User: The target is a transcriptional regulator from Burkholderiales.

Target sequence: MSAMSNTPHPIDRAAALLGGRAAMAQRLGVTPAALGNWKVRGVPIEHCPAIERLTDRAVNRPALRPDDWQQIWPELAASQPTGAGQEVANA

Starting nanobody, numbered sequentially along the chain: QVQLVESGGGLVQAEGSLRLSCLVSGDVSNVIVMGWYRQAPGKQREFVARITKLDEISYADSVRGRFTISKDNSKKTLYLQMGSLQPEDTAVYYCRLFMGRAYWGQGTQVTVSS

Backbone model:
Amino acid sequence: MSAMSNTPHPIDRAAALLGGRAAMAQRLGVTPAALGNWKVRGVPIEHCPAIERLTDRAVNRPALRPDDWQQIWPELAASQPTGAGQEVANA
Amino acid sequence: QVQLVESGGGLVQAEGSLRLSCLVSGDVSNVIVMGWYRQAPGKQREFVARITKLDEISYADSVRGRFTISKDNSKKTLYLQMGSLQPEDTAVYYCRLFMGRAYWGQGTQVTVSS
């Protein structure tokens, strides 16, 4: 019955944190339809840092691009495993 | 104006427990994330725990299973229950709130001795 439903897609998590898909789309300068497409086709690399910043790293770049973030942002892979909070963003 | 005031720090023996509190004042209707960070002498400030407005919780690997973050919205208070404390947990602990920008408390010292 209960599948892995307690881990929604990172786009849905970000949208919920930012007040809904329309609000998130407005903050990013894209359409709400684009956010839906990203769930299917992958989150564009150029939008990942903005989503991370807007959600205060609650939805971070590794979560948005789980298959290839280490190749895109190798500096993030150099973080220590223990106590490995990502570097704190200023806001 | 948002203000954060931590309390509950102090000296505690190894394997002991401590509960930190962070009282938040001001308009917090748009808070996205609240959390705890710490900074040991000579080290960079590091993430400890966070809770989102949707009650999603994350912990640093070094504290998972030993620390528990929680909040009480009616008291505008964020908590960090720290158990099984070890000397490496010694640090200044900071409350942080994110609402379009980050707000930080002044910090509270936690010292874990032998």

Structures and binding changes here are computed, not measured, and reflect how a structure prediction model judges each variant's interface.

What does the first trial, G100L+R101P, do?

Model: It underperforms the starting nanobody in silico. Neither CDR3 residue has a steady target contact beforehand, and the variant cannot be placed reliably. Losing a flexible glycine and gaining a rigid proline may distort the loop.

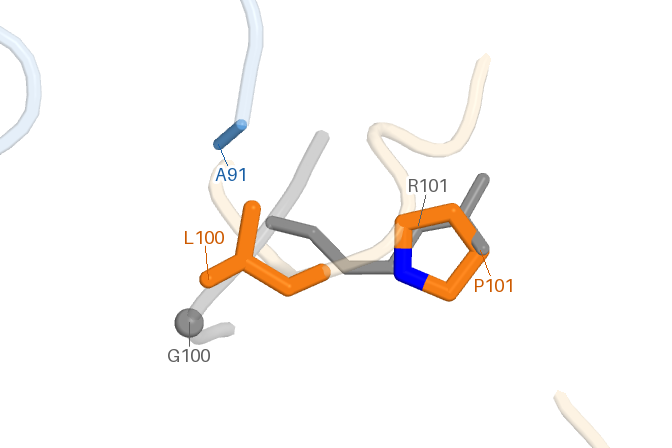
G100L+R101P laid onto the earlier pose near target Ala91, with old side chains gray, new ones orange and target residues blue. Dashes in these pictures mark polar contacts in a single prediction; some don't hold up in repeat predictions, and the text doesn't count them.

User: What about K53Y+R101Y?

Model: Predicted affinity is lower. The binder's Lys53, in CDR2, rests against target Leu17 and hydrogen-bonds to its backbone, while binder Arg101 has no steady partner. With both tyrosines, no convincing pose emerges. A bulky ring may fit poorly at 53.

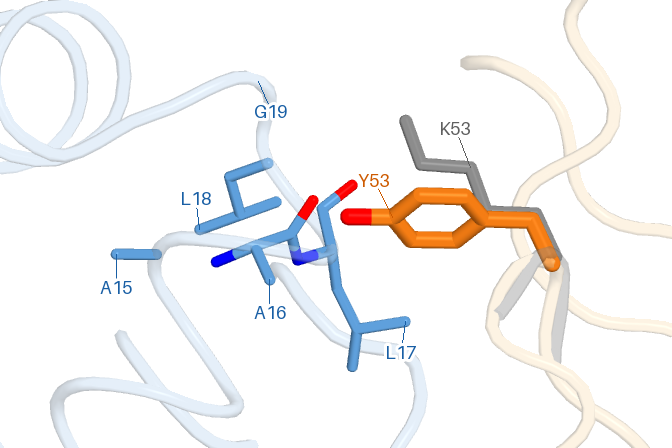
K53Y laid onto the earlier pose, beside target Ala15 through Gly19.

User: And R96A+A102Y?

Model: The pair is predicted to be neutral, so the starting nanobody remains the working design. In CDR3, Ala96 gives up the arginine's salt bridge to target Asp56. The binder docks differently, with Tyr102 lying against target Ile72 and hydrogen-bonding to its backbone, which may offset the loss.

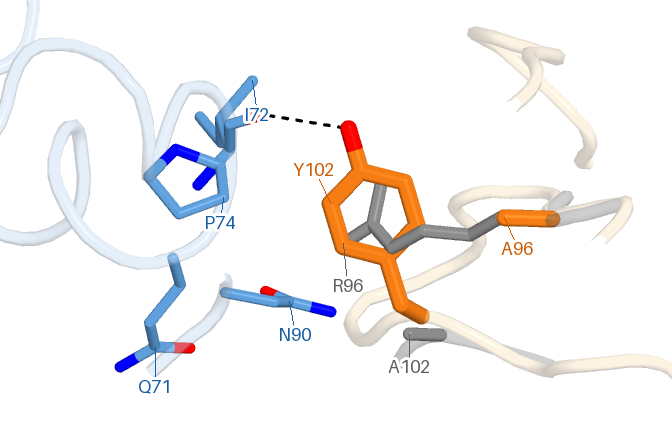
R96A+A102Y near target Gln71, Ile72 and Pro74, with the old binder laid onto the new pose.

User: How does R50N+A102V fare?

Model: It comes out about level in the prediction and is not kept. CDR2's Arg50 only brushes target Asp56 and Arg57. In the variant's different pose, Asn50 hydrogen-bonds to target Glu75 and Val102 grazes target Gln71.

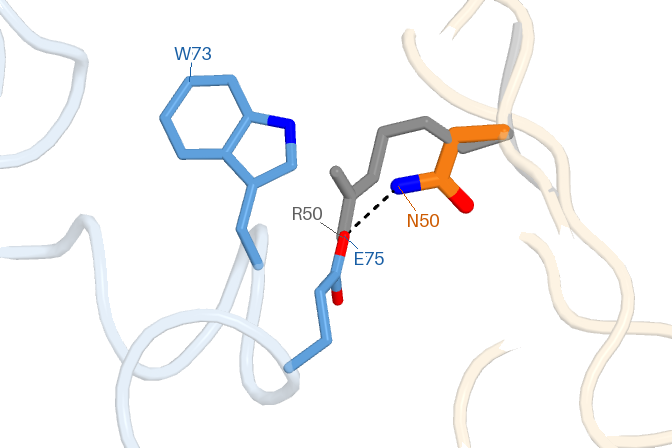
R50N near target Trp73 and Glu75, with the old binder laid onto the new pose.

User: What if K53Y is paired with G100L?

Model: K53Y+G100L is less likely to bind, by the model. No dependable pose replaces the one with binder Lys53 on target Leu17. Both mutations have appeared in other unfavorable pairs, so either could be responsible.

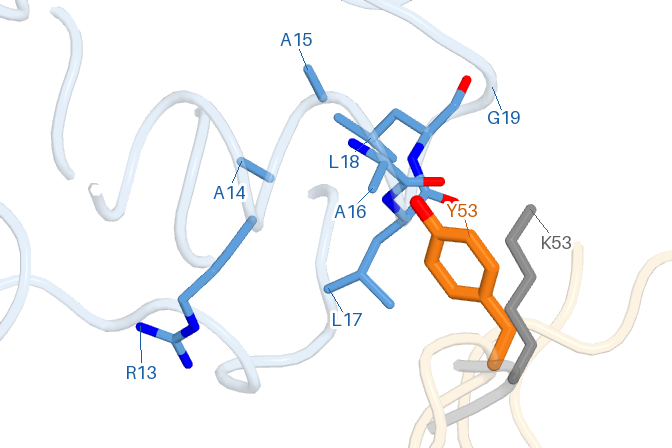
K53Y laid onto the earlier pose, beside target Arg13 through Gly19.

User: What happens with V33Y+L54M?

Model: This is predicted to be deleterious. CDR1's Val33 sits against target Asp56, and CDR2's Leu54 covers Ala16 and Leu17 on a target helix. The variant has no trustworthy placement; perhaps these snug contacts suit compact, branched side chains better.

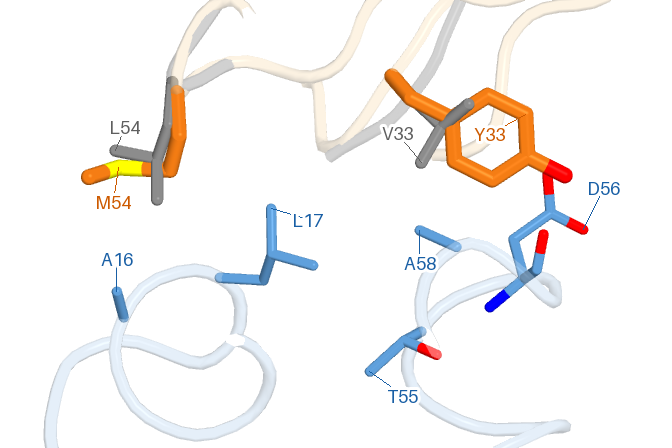
V33Y+L54M laid onto the earlier pose, near target Ala16, Leu17 and Asp56.

User: And V33D+T52L?

Model: It comes out behind in the prediction, with its pose uncertain. The binder's Val33 contacts target Asp56, so an aspartate there could be repelled. CDR2's Thr52 only skims target Leu17 and Ala58, and the leucine's own effect is unclear.

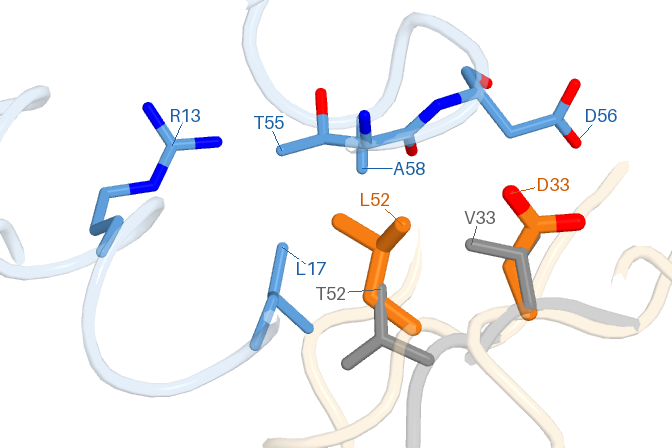
V33D+T52L laid onto the earlier pose, near target Leu17, Asp56 and Ala58.

User: What does R50N+E56Q do?

Model: It underperforms in silico and yields no reliable pose. The binder's Glu56, in CDR2, forms a salt bridge with target Arg13, which neutral glutamine cannot. R50N was tolerated earlier, hinting that the lost charge matters, though that was with another partner mutation and in another pose.

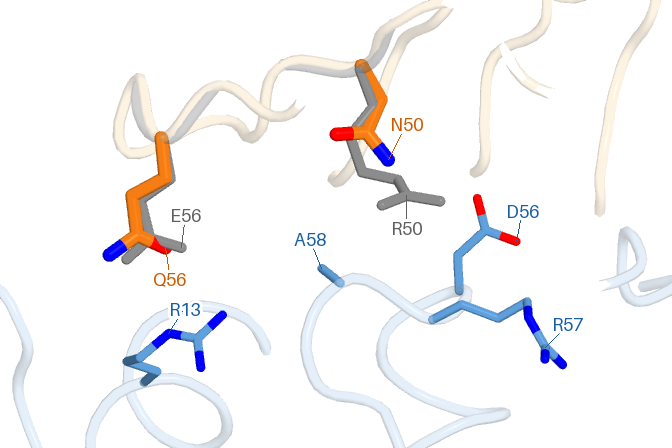
R50N+E56Q laid onto the earlier pose, near target Arg13, Asp56 and Arg57.

User: How about V31A+M99Q?

Model: Predicted affinity is higher, and this becomes the working design. Neither position, in CDR1 and CDR3 respectively, steadily touches the target before or after. The neighboring binder residue Ile32 gains contact with target Thr55, so the loops may settle more favorably.

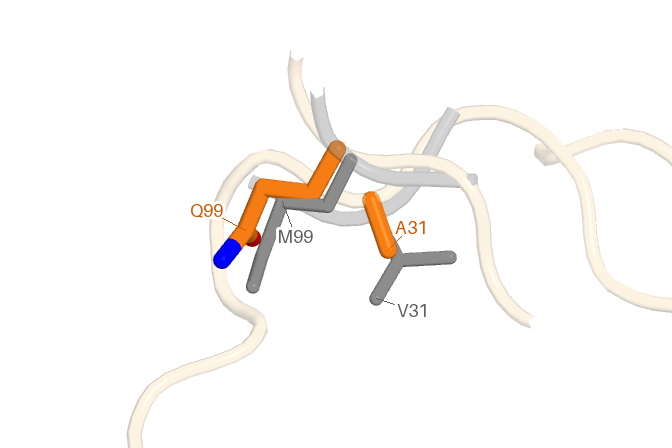
V31A+M99Q, with no target residue close enough to draw.

User: What comes of L54R+F98Y?

Model: By the model, it is less likely to bind than the working design. Binder Leu54 lies on target Ala16 and Leu17, and CDR3's Phe98 on target Asp56. The variant docks elsewhere, with Arg54 against target Glu46 and Tyr98 against target Gln71 and Ile72. A charged side chain plausibly suits the original nonpolar patch poorly.

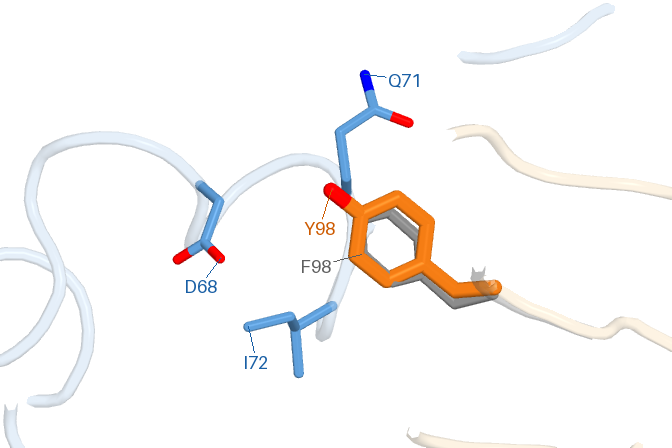
F98Y near target Asp68, Gln71 and Ile72, with the old binder laid onto the new pose.

User: And V28T+S58E?

Model: It outperforms the working design in silico and replaces it. Neither CDR1 position 28 nor CDR2 position 58 has a steady target contact in either form, and binder Arg45 loses its contact with target Ala89. The contacts do not explain the gain.

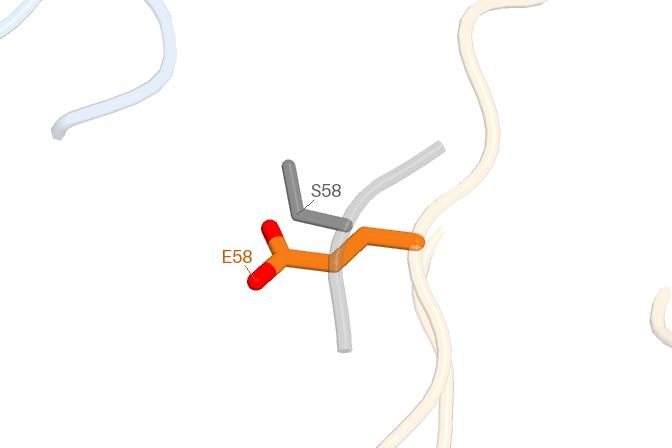
S58E, with no target residue close enough to draw.

User: What about T52I+K53M?

Model: Predicted affinity is about unchanged, so the working design stays. Binder Ile52 presses on target Leu17 and Ala58, which threonine only skimmed. Met53 still lies against Leu17 but lacks lysine's hydrogen bond. The pose shifts, and binder Leu54 loses target Ala16. Added nonpolar contact may balance these losses.

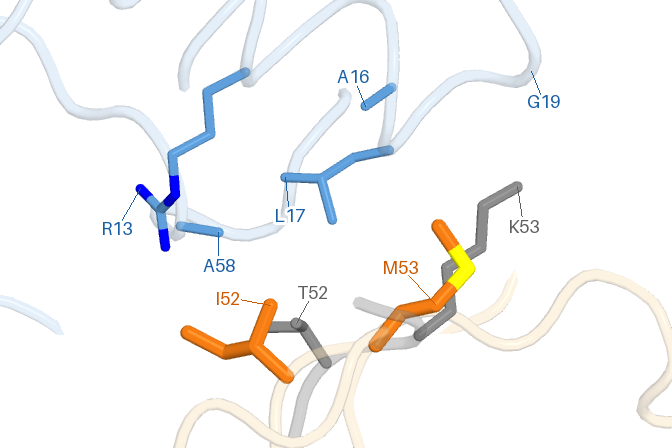
T52I+K53M near target Ala16, Leu17 and Ala58.

User: How does L54G+F98S fare?

Model: It falls behind in the prediction. The binder loses the hydrophobic side chains covering target Ala16, Leu17 and Asp56, and adopts a different pose. Gly54 has no steady contact, and Ser98's hydrogen bond to target Gln71 apparently does not compensate.

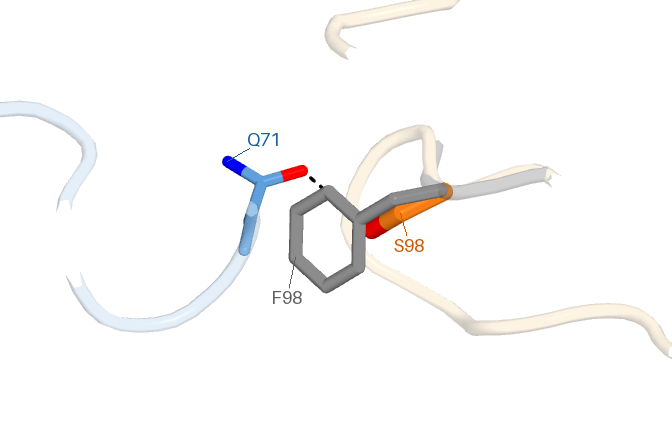
F98S near target Gln71, with the old binder laid onto the new pose.

User: And L54F+R96F?

Model: Predicted affinity is far lower. Both the binder's leucine contact with the target helix and its salt bridge to target Asp56 disappear. In a new pose, Phe54 meets target Glu46 and Phe96 meets target Pro74. Hydrophobicity alone may not suffice at 54.

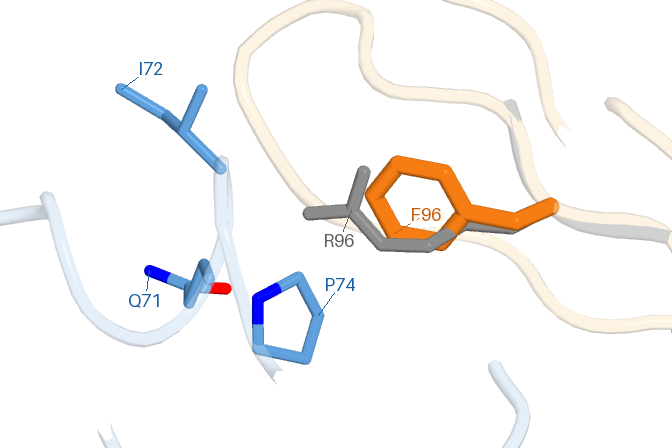
R96F near target Gln71, Ile72 and Pro74, with the old binder laid onto the new pose.

User: What does R50S+L54V do?

Model: It is much less likely to bind, by the model. In the working design, binder Arg50 hydrogen-bonds to the backbone of target Asp56. The variant docks differently, with Ser50 lacking a steady partner and Val54 against target Glu46 and His47. The shorter side chains may not reach the original contacts.

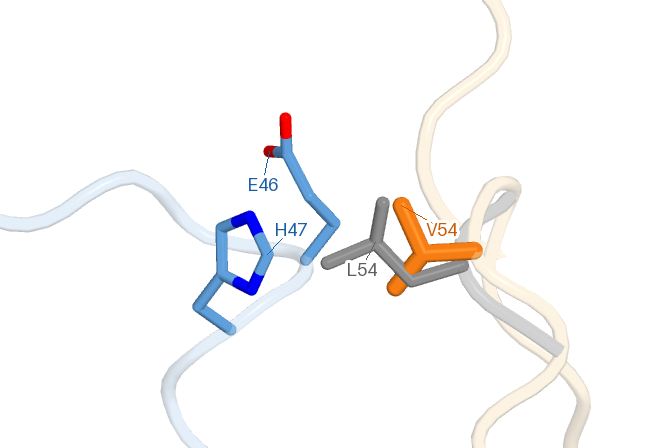
L54V near target Glu46 and His47, with the old binder laid onto the new pose.

User: What about M34L+Q99M?

Model: This is predicted to be beneficial and becomes the working design. It changes CDR1 position 34 and restores the original methionine at 99. Neither has a steady target contact before or after, so any effect is presumably indirect, perhaps through packing within the nanobody.

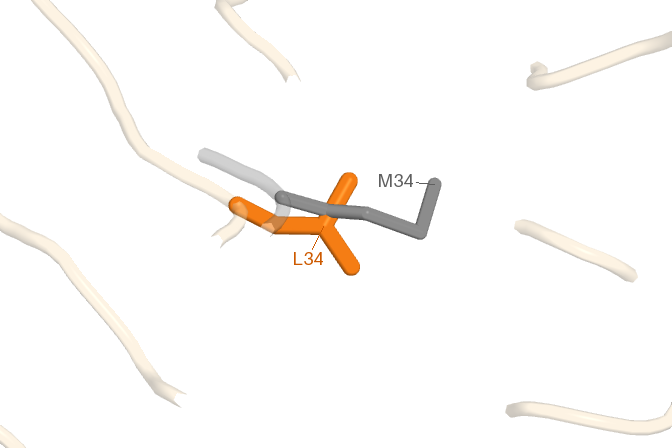
M34L, with no target residue close enough to draw.

User: And L54D+R96T?

Model: It underperforms badly in silico. In the working design, binder Leu54 lies against target Arg13, Ala16 and Leu17, while binder Arg96 forms salt bridges with target Asp56 and Glu87. In the variant's different pose, Thr96 has no steady contact and Asp54 sits near the like-charged target Glu46. Losing both nonpolar cover and charge pairing probably contributes.

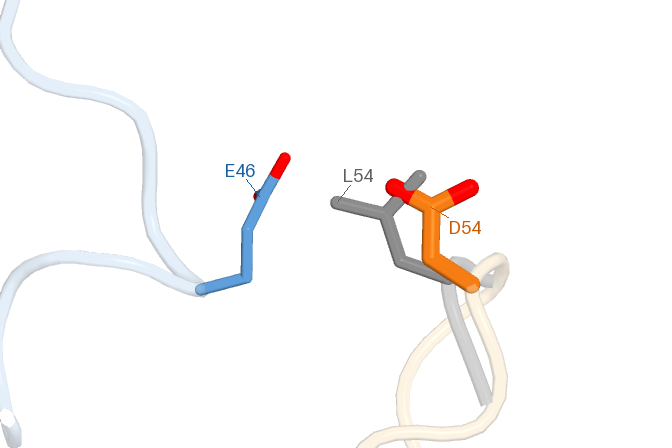
L54D near target Glu46, with the old binder laid onto the new pose.

User: Which design is best overall?

Model: The one carrying V28T+V31A+M34L+S58E. It comes out far ahead of the start in the prediction, with a confidently modelled interface, although none of these positions steadily contacts the target.

Its sequence is: QVQLVESGGGLVQAEGSLRLSCLVSGDTSNAIVLGWYRQAPGKQREFVARITKLDEIEYADSVRGRFTISKDNSKKTLYLQMGSLQPEDTAVYYCRLFMGRAYWGQGTQVTVSS

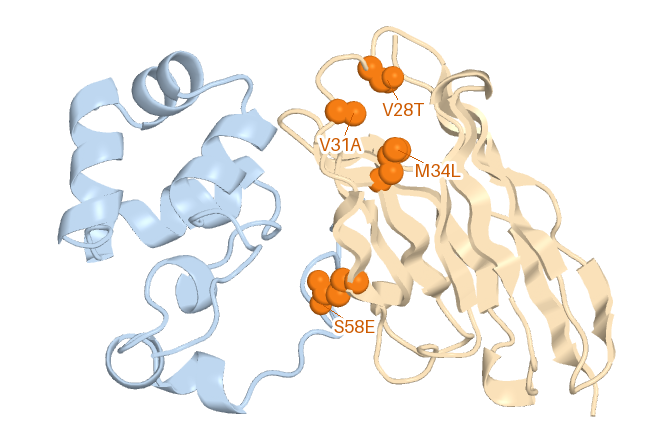
The final complex, with the target pale blue, the binder pale orange and side chains that differ from the start as orange spheres.

User: What does this target want from a binder?

Model: The predictions favor nonpolar cover for the target helix around Ala16 and Leu17, supplied by binder Ile32, Leu54 and the aliphatic part of Lys53. They also favor complementary charges: binder Glu56 facing target Arg13, and binder Arg96 facing target Asp56 and Glu87. Binder Val33 and Phe98 lie against target Asp56, Arg50 can hydrogen-bond to its backbone, and framework residues Tyr37 and Trp104 rest on target Glu87.

Because the mutations come in pairs, single-position lessons remain inferences. The most consistent is to keep Leu54, since every variant replacing it has lower predicted affinity. The predictions also argue against tyrosine at 53, tyrosine or aspartate at 33, and removing the charge at 56. Methionine at 53 is tolerated alongside Ile52, while losing Arg96 is neutral only with Tyr102 and a different pose. What they favor is keeping the contacting side chains and varying the positions around them.